Interviewer: Which surface of the target does this binder cover?

Designer: A patch of strands and neighbouring helices on a pyridoxamine 5'-phosphate oxidase N-terminal domain-containing protein from Bacillales. Every structure and outcome here is computed, with nothing measured.

Interviewer: The target sequence is: MTDKQALEKKIIAVLEDNPYCSFGTVEGNQPKVRYMALFHDGLQLHLATSRKTHKVEELQSNPHVFLLAGYDGKWGREVLSIEGTAAVTSDDSLREKVWSKELKRWFSGPDDPDYVILDITPQRIELTSPDMDVQVWER

The starting binder, a nanobody numbered sequentially rather than by an antibody scheme, is: QVQLAESGGGLVQPGGSLRLSCSASGGYDLIQSMGWYRQAPGKQRELVASINFVFGGYTNYADSVKGRFTISRDNVEKRVYLEMNNLKPEDTAVYYCNAELMYPEYWGQGTQVTVSS

Modelled complex:
Amino acid sequence: MTDKQALEKKIIAVLEDNPYCSFGTVEGNQPKVRYMALFHDGLQLHLATSRKTHKVEELQSNPHVFLLAGYDGKWGREVLSIEGTAAVTSDDSLREKVWSKELKRWFSGPDDPDYVILDITPQRIELTSPDMDVQVWER
Amino acid sequence: QVQLAESGGGLVQPGGSLRLSCSASGGYDLIQSMGWYRQAPGKQRELVASINFVFGGYTNYADSVKGRFTISRDNVEKRVYLEMNNLKPEDTAVYYCNAELMYPEYWGQGTQVTVSS
């Protein structure tokens, strides 16, 4: 197992432990951030949202994103800092995979035409350990 | 669902001031950020200012309004304000309140701001 493969397994374990993230986008030249439920398949990341939000509109203009997971105001947990790009998709398989009953408040079902997935490809991931050591993964 | 209502628009002379207010009901505790957008006739809607509810009240401003406009929130009254100073004719637009939740967002119906001699 390579050092990169070992780091990937460690990152995936941290993703599994962190069901939410801070999700950064660029709107014009301004950063915007919100808290979002985080799903993943290996290192590929998935966020649910509505196609009618302005964040979806902005991602079509500027797909660059940043995610922070694991930080809770205290040092003592592993933290992921993720730089990547997002594509908006209505893929049936991804929508079904991410679907949960919490989404019923906002969407009629996994086939709701407004329900979309942000399919996020990481380019660079920094894993910060509780002792402040940083390991860097790059695509 | 969250319902947003704007107020405070009107006609002012250049150099004047206005204070916009946006009230939020039906889910204020689910809002992660609120902001003001504006749209002039024939132009695209643009961000004016936003304020986060979950990241220590972090604010953003369009370059064109920095130093002149201030966004703030009142959690007791469930309102967001836009203080607009030193208004210019270029600030003339319909101003819309926006609220972003984890999955959806909501918009108010808009309030007209006209800056004219």
């Amino acid at each position: 197992m390579t050092d990169k493969q070992a780091l990937e397994k460690k990152i995936i374990a941290v993703l599994e432990d962190n069901p939410y993230c801070s999700f950064g986008t660029v709107e014009g030249n301004q950063p915007k951030v919100r808290y979002m439920a985080l799903f993943h398949d290996g290192l590929q990341l998935h966020l649910a949202t509505s196609r009618k939000t302005h964040k979806v509109e902005e991602l079509q203009s500027n797909p660059h994103v940043f995610l922070l997971a694991g930080y809770d105001g205290k040092w003592g947990r592993e933290v992921l800092s993720i730089e990547g790009t997002a594509a908006v998709t209505s893929d049936d398989s991804l929508r079904e995979k991410v679907w949960s009953k919490e989404l019923k408040r906002w969407f009629s079902g996994p086939d709701d035409p407004d329900y979309v997935i942000l399919d996020i490809t990481p380019q660079r991931i920094e894993l910060t350990s509780p002792d402040m050591d940083v390991q860097v993964w790059e695509r | 669902q969250v319902q947003l209502a704007e107020s405070g628009g009107g006609l002012v002379q250049p150099g004047g001031s206005l204070r916009l207010s946006c009230s939020a009901s039906g889910g204020y505790d689910l809002i992660q950020s609120m902001g003001w957008y504006r749209q002039a006739p024939g132009k695209q809607r643009e961000l004016v200012a936003s304020i986060n509810f979950v990241f220590g009240g972090y604010t953003n401003y369009a370059d064109s309004v920095k130093g002149r406009f201030t966004i703030s929130r009142d959690n007791v009254e469930k309102r967001v304000y836009l203080e607009m100073n030193n208004l210019k004719p270029e600030d003339t637009a319909v101003y819309y309140c926006n609220a972003e939740l984890m999955y959806p967002e909501y918009w108010g119906q808009g309030t007209q701001v006209t800056v004219s001699s």

Take Q32F/E105Q. In CDR1, Q32 touches target Y35 and hydrogen-bonds to its backbone. In CDR3, E105 rests on target T53 and H54, hydrogen-bonding to the histidine's side chain and backbone. Is the variant predicted to bind more strongly or more weakly?

Designer: Far more weakly, with no reliable placement on the target. Losing glutamine's polar tip or glutamate's charge could each be responsible.

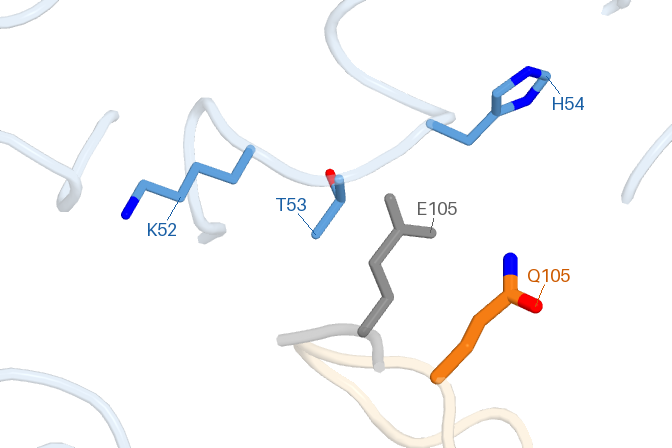
Close-up of E105Q by target K52, T53 and H54, with the old side chain gray, the new orange and target residues blue. Dashes in these pictures mark polar contacts in a single prediction; some don't hold up in repeat predictions, and the text doesn't count them.

Interviewer: Now Y58W/Y103F. In CDR2, Y58 grazes target P31. In CDR3, Y103 nestles among target A48, E102, L103, W106 and F107, hydrogen-bonding to E102 and, through its backbone, to T49 and S50. Should binding rise, fall or hold?

Designer: It is predicted to fall, and the binding position becomes uncertain. Phenylalanine lacks the hydroxyl to bond with target E102, though the bulkier tryptophan may contribute.

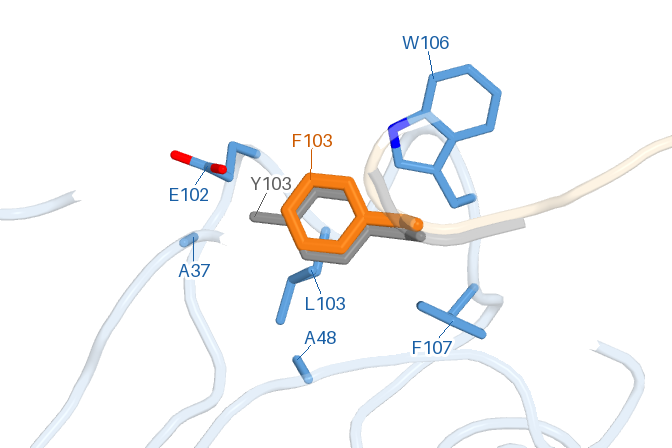
Close-up of Y103F among target A48, E102, L103, W106 and F107.

Interviewer: In CDR3, E100 forms salt bridges with target R34 and K55, while M102 lies against target Y20, M36 and A37. Does E100D/M102P damage the interface?

Designer: Yes, predicted binding suffers badly, and no convincing complex emerges. Aspartate shortens the acid's reach, and proline may bend the loop out of shape.

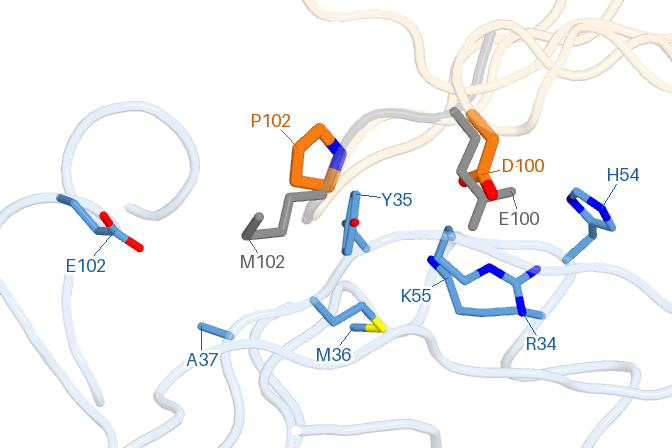
Close-up of E100D/M102P near target R34, M36, A37 and K55.

Interviewer: E105A/Y106I replaces the acid beside target T53 and H54, and a CDR3 tyrosine that skims target W106. Stronger or weaker?

Designer: Weaker, as modelled. Alanine keeps only T53, and isoleucine finds no lasting partner. Binder E100 picks up the H54 backbone, but framework hydrogen bonds to target E27, Q30 and P31 vanish, suggesting the whole nanobody shifts.

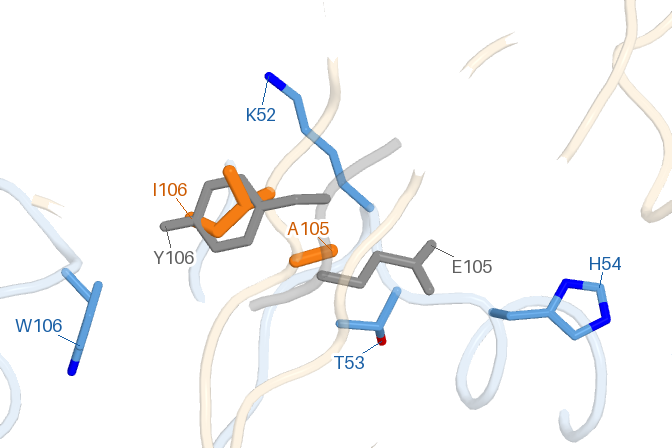
Close-up of E105A/Y106I near target T53, H54 and W106.

Interviewer: V54P/E105Q changes a CDR2 valine leaning on target Y35, plus that same acid. Is binding expected to grow, shrink or stay?

Designer: To shrink sharply, with no trustworthy docking. Both variants carrying E105Q fare this way, which suggests the charge matters, although proline could also distort CDR2.

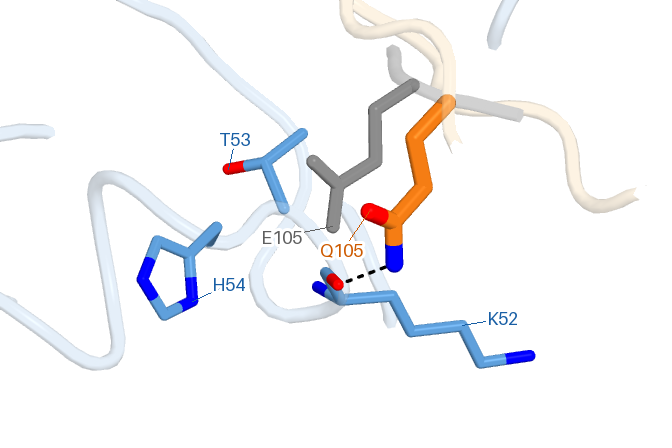
Close-up of E105Q beside target K52, T53 and H54.

Interviewer: CDR2's F55 sits against target S22, V33, R34 and Y35, and CDR3's P104 against target W106. Does F55H/P104V harm binding?

Designer: No, it is predicted to help, and this becomes the best design so far. Histidine keeps a ring against V33, R34 and Y35 while hydrogen-bonding to S22. Valine still touches W106, and binder N52 gains a bond to the V33 backbone. A polar ring plausibly suits the serine, but either swap could supply the benefit.

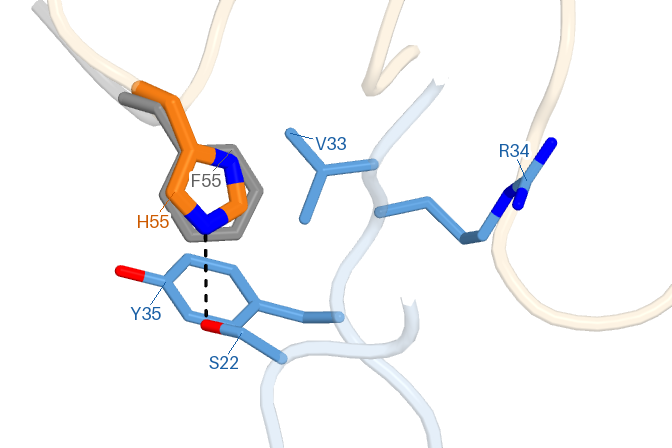
Close-up of F55H against target S22, V33, R34 and Y35.

Interviewer: From there, Y103W/V104L enlarges the tyrosine bonded to target E102 and the valine on target W106. Stronger or weaker?

Designer: Much weaker, by prediction. Tryptophan adds contact with target A37 and leucine with F107, but the hydrogen bonds to E102 and T49 go. Extra bulk seems a poor substitute for that polar fit.

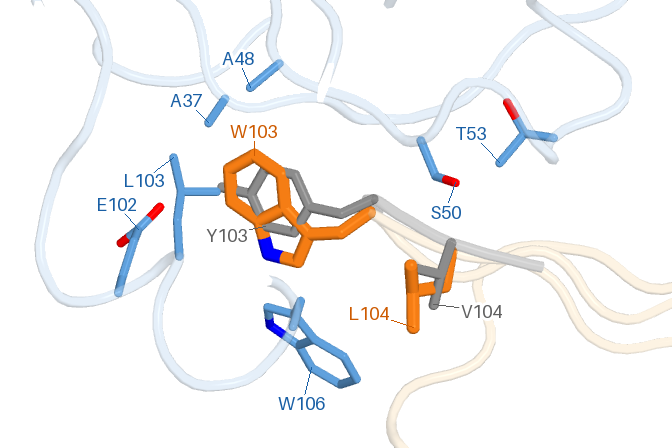
Close-up of Y103W/V104L near target A37, E102, L103 and W106.

Interviewer: What about E100D alone, shortening the acid paired with target R34 and K55? Does it keep, gain or lose binding?

Designer: It is expected to lose binding. Aspartate holds K55 but lets go of R34. With one carbon less, it probably spans these basic residues less comfortably.

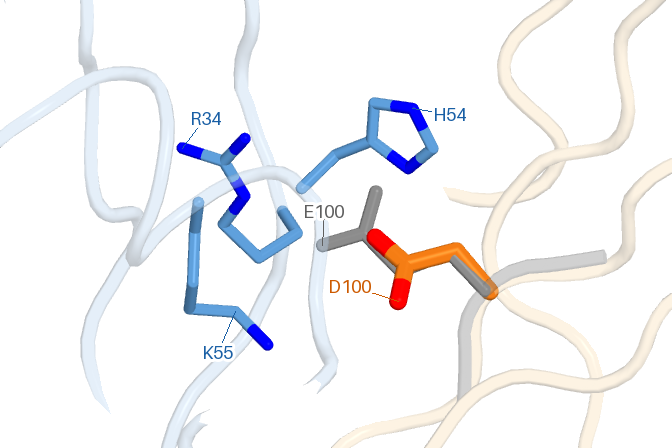
Close-up of E100D with target R34, H54 and K55.

Interviewer: Y58F/E100D repeats that swap and removes the hydroxyl from the tyrosine brushing target P31. Does the interface suffer?

Designer: Yes, predicted binding drops. Phenylalanine settles onto P31, while binder N52 loses its bond to target V33. Aspartate reaches R34 as well as K55 here, so a missing salt bridge cannot explain every setback with E100D.

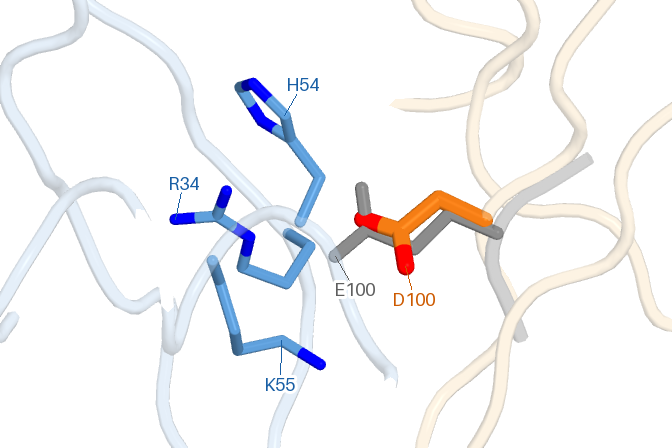
Close-up of E100D beside target R34, H54 and K55.

Interviewer: N98F/Y106F changes CDR3 residues that only graze target H54 and W106, respectively. Stronger or weaker?

Designer: Neither; predicted binding is about equal, and the best design so far stays. Binder F106 leans on W106, while F98 has no consistent partner. These positions appear peripheral.

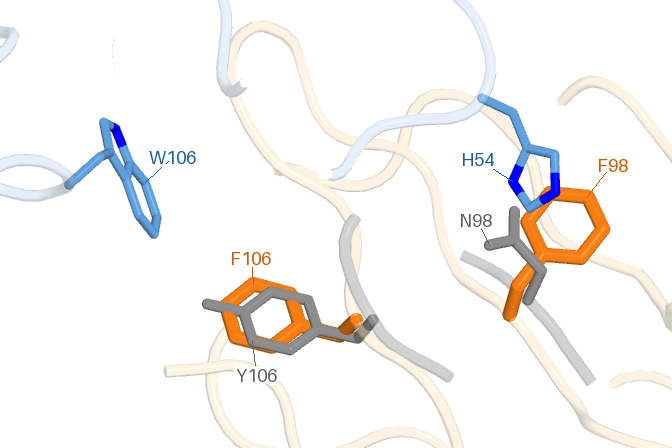
Close-up of N98F/Y106F near target H54 and W106.

Interviewer: Y103V/E105K replaces the tyrosine nestled by target E102 and W106, and the acid on target H54. Should binding rise, fall or hold?

Designer: It is predicted to fall steeply, leaving no dependable pose. Valine probably underfills the pocket, and lysine brings positive charge near target K52 and K55.

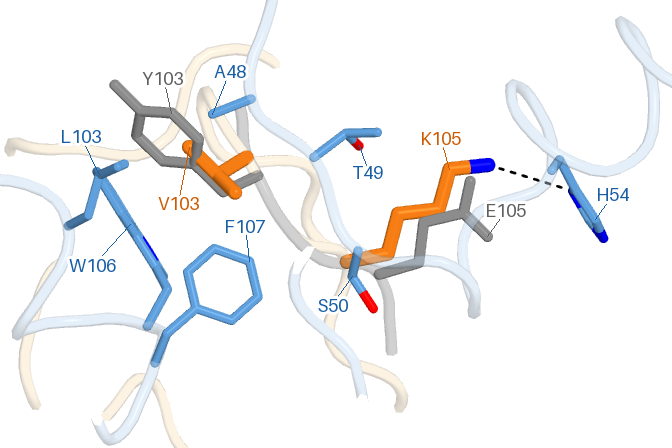
Close-up of Y103V/E105K near target T49, S50, H54 and W106.

Interviewer: Binder S50, in CDR2, hardly reaches target K32, and E105 still holds target T53 and H54. Is S50Y/E105D damaging?

Designer: No, binding is expected to benefit, making this the best design so far. Tyrosine lies along K32 and hydrogen-bonds to the target's V33 backbone, plausibly filling unused space. Aspartate keeps the charge, the T53 contact and the H54 backbone bond, though it releases the histidine's side chain. Binder M102 slips off target A37. Neither swap can claim the gain alone.

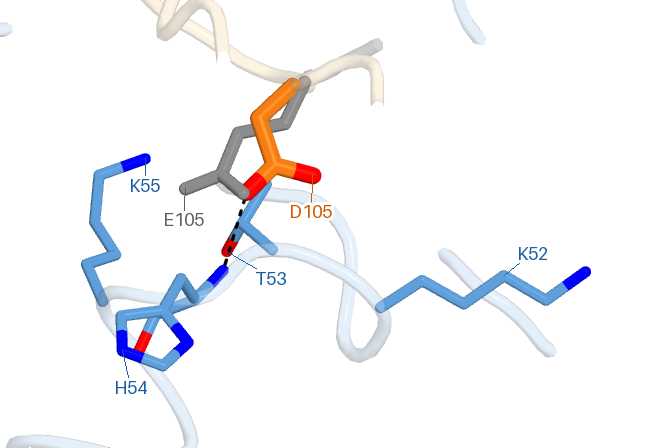
Close-up of E105D by target K52, T53, H54 and K55.

Interviewer: M102 now touches target Y20, Y35 and M36, with a backbone bond to K55, and Y103 remains in its pocket. Is M102F/Y103I stronger or weaker?

Designer: Weaker, in the prediction. Phenylalanine keeps that packing but loses the K55 bond. Isoleucine keeps its backbone bonds but misses target A48 and E102. Binder L30 and L101 also leave target W106, so the loops may sit less snugly.

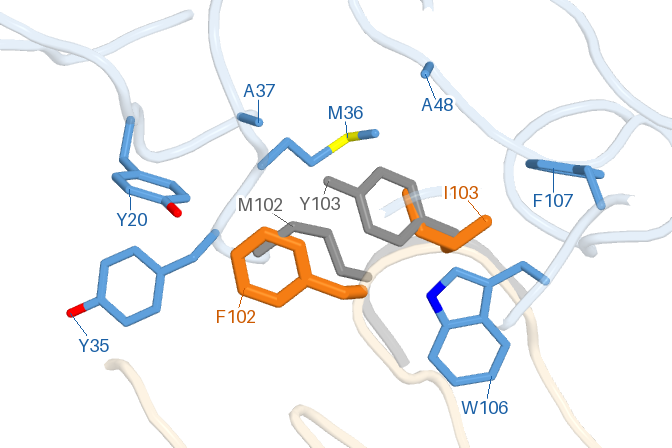
Close-up of M102F/Y103I near target Y20, Y35, M36 and W106.

Interviewer: Q32N shortens the glutamine that touches target Y35 and bonds to its backbone. Is binding kept, gained or lost?

Designer: Some is lost, as computed. Asparagine preserves the hydrogen bond but packs against target R34 instead. Glutamine's length may be what lets it bond to Y35 while resting on it.

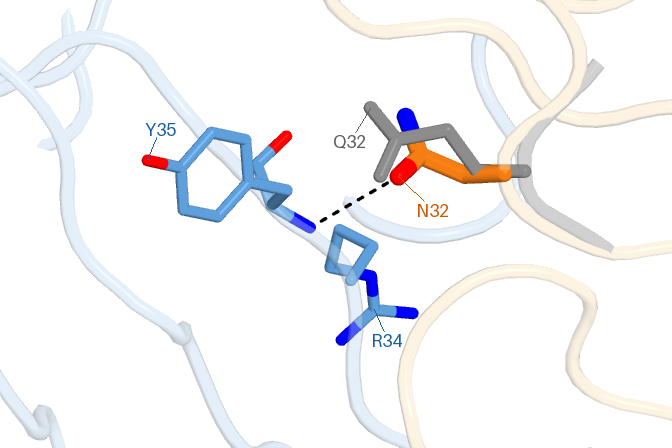
Close-up of Q32N with target R34 and Y35.

Interviewer: L30S/E100L changes a CDR1 leucine against target W106 and the acid bridging target R34 and K55. Does that hurt?

Designer: Yes, predicted binding suffers heavily. Serine makes no steady contact, and L100 touches R34 but cannot form salt bridges. Framework Y37 also loses its bonds to target E27 and H54. Hydrophobic cover and charge pairing go together, and both may matter.

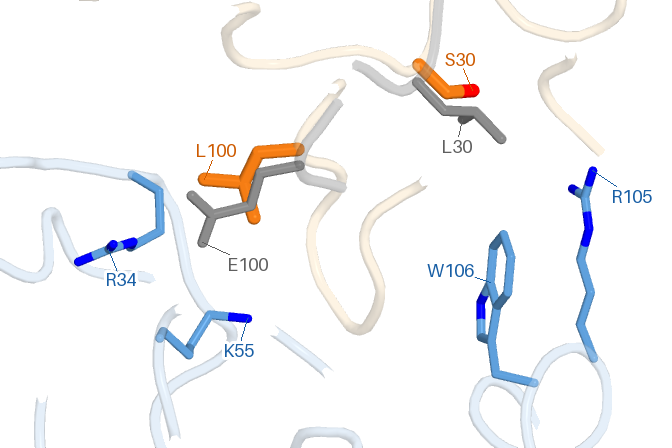
Close-up of L30S/E100L near target R34, K55 and W106.

Interviewer: Y50W/Y103L replaces the tyrosine on target K32 and V33, and the one in the pocket. Stronger or weaker?

Designer: Far weaker, as modelled. Tryptophan stays on K32 but drops the V33 bond. Leucine keeps its backbone bonds but loses target E102 and F107. The missing hydroxyls are a plausible cause.

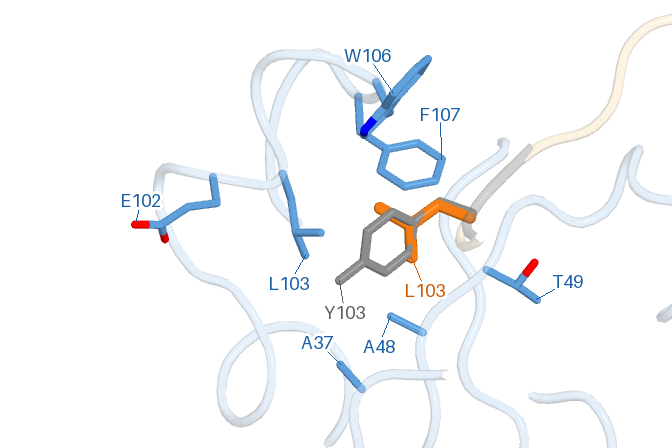
Close-up of Y103L among target A48, T49, E102, W106 and F107.

Interviewer: E100R/L101H changes the acid facing target R34 and K55, and the CDR3 leucine on target W106. Should binding grow, shrink or stay?

Designer: It is predicted to shrink drastically, and the binder finds no settled position. Arginine probably repels those basic residues, and histidine offers W106 a less hydrophobic partner.

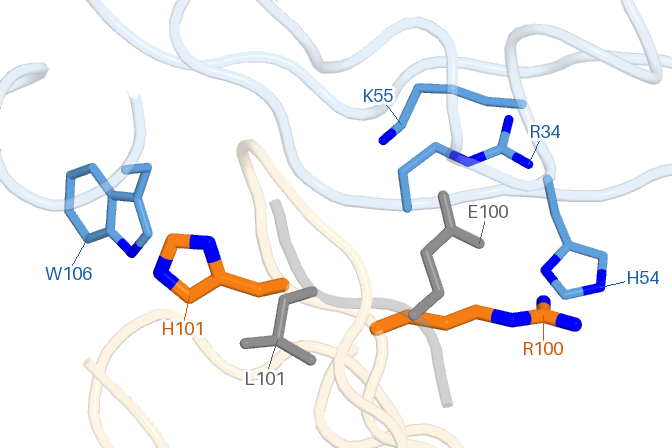
Close-up of E100R/L101H near target R34, K55 and W106.

Interviewer: V54S puts a small polar residue where valine meets target Y35. Does it damage the interface?

Designer: No, predicted binding improves, and this becomes the best design so far. Serine still touches Y35, and binder Q32 gains contact with target R34. Less crowding might help, but the contacts do not clearly explain the gain.

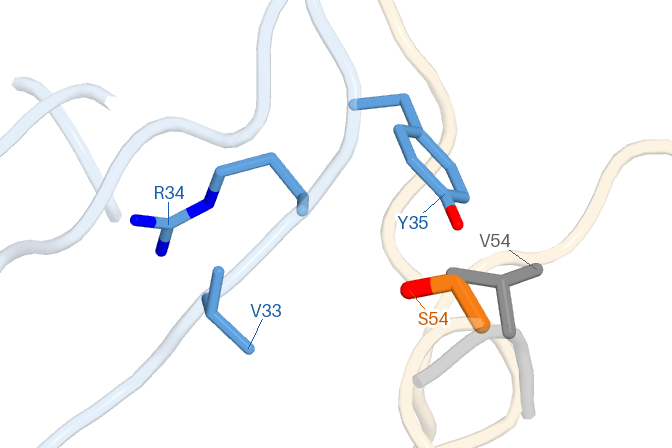
Close-up of V54S beside target V33, R34 and Y35.

Interviewer: Which design comes out best overall?

Designer: The one from that step, carrying S50Y/V54S/F55H/P104V/E105D. It is predicted to bind far better than the start, with a confidently modelled interface.

Its sequence is: QVQLAESGGGLVQPGGSLRLSCSASGGYDLIQSMGWYRQAPGKQRELVAYINFSHGGYTNYADSVKGRFTISRDNVEKRVYLEMNNLKPEDTAVYYCNAELMYVDYWGQGTQVTVSS

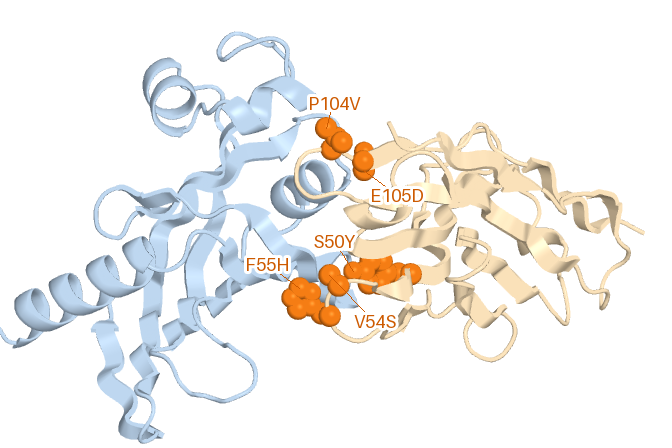
The whole final complex, with the target pale blue, the binder pale orange and side chains that differ from the start as orange spheres.

Interviewer: What does this target want from a binder?

Designer: In CDR3, the predictions favor tyrosine at 103, whose ring fills the pocket by target W106 while its hydroxyl reaches E102. Every replacement fares worse, though always alongside another swap. They favor glutamate at 100 for target R34 and K55, and an acid at 105 beside H54. Hydrophobic L30, L101 and V104 cover target W106, and M102 lies against Y20 and M36.

Along the target strand from K32 to Y35, they favor side chains that combine packing with polarity: glutamine at binder position 32, tyrosine at 50, a small serine at 54 and histidine at 55. Framework Y37, N60 and Y61 add hydrogen bonds, though no swap tests them.

They argue against shortening binder Q32 or E100, neutralizing or reversing either acid, replacing Y103, and probably putting proline at 54 or 102.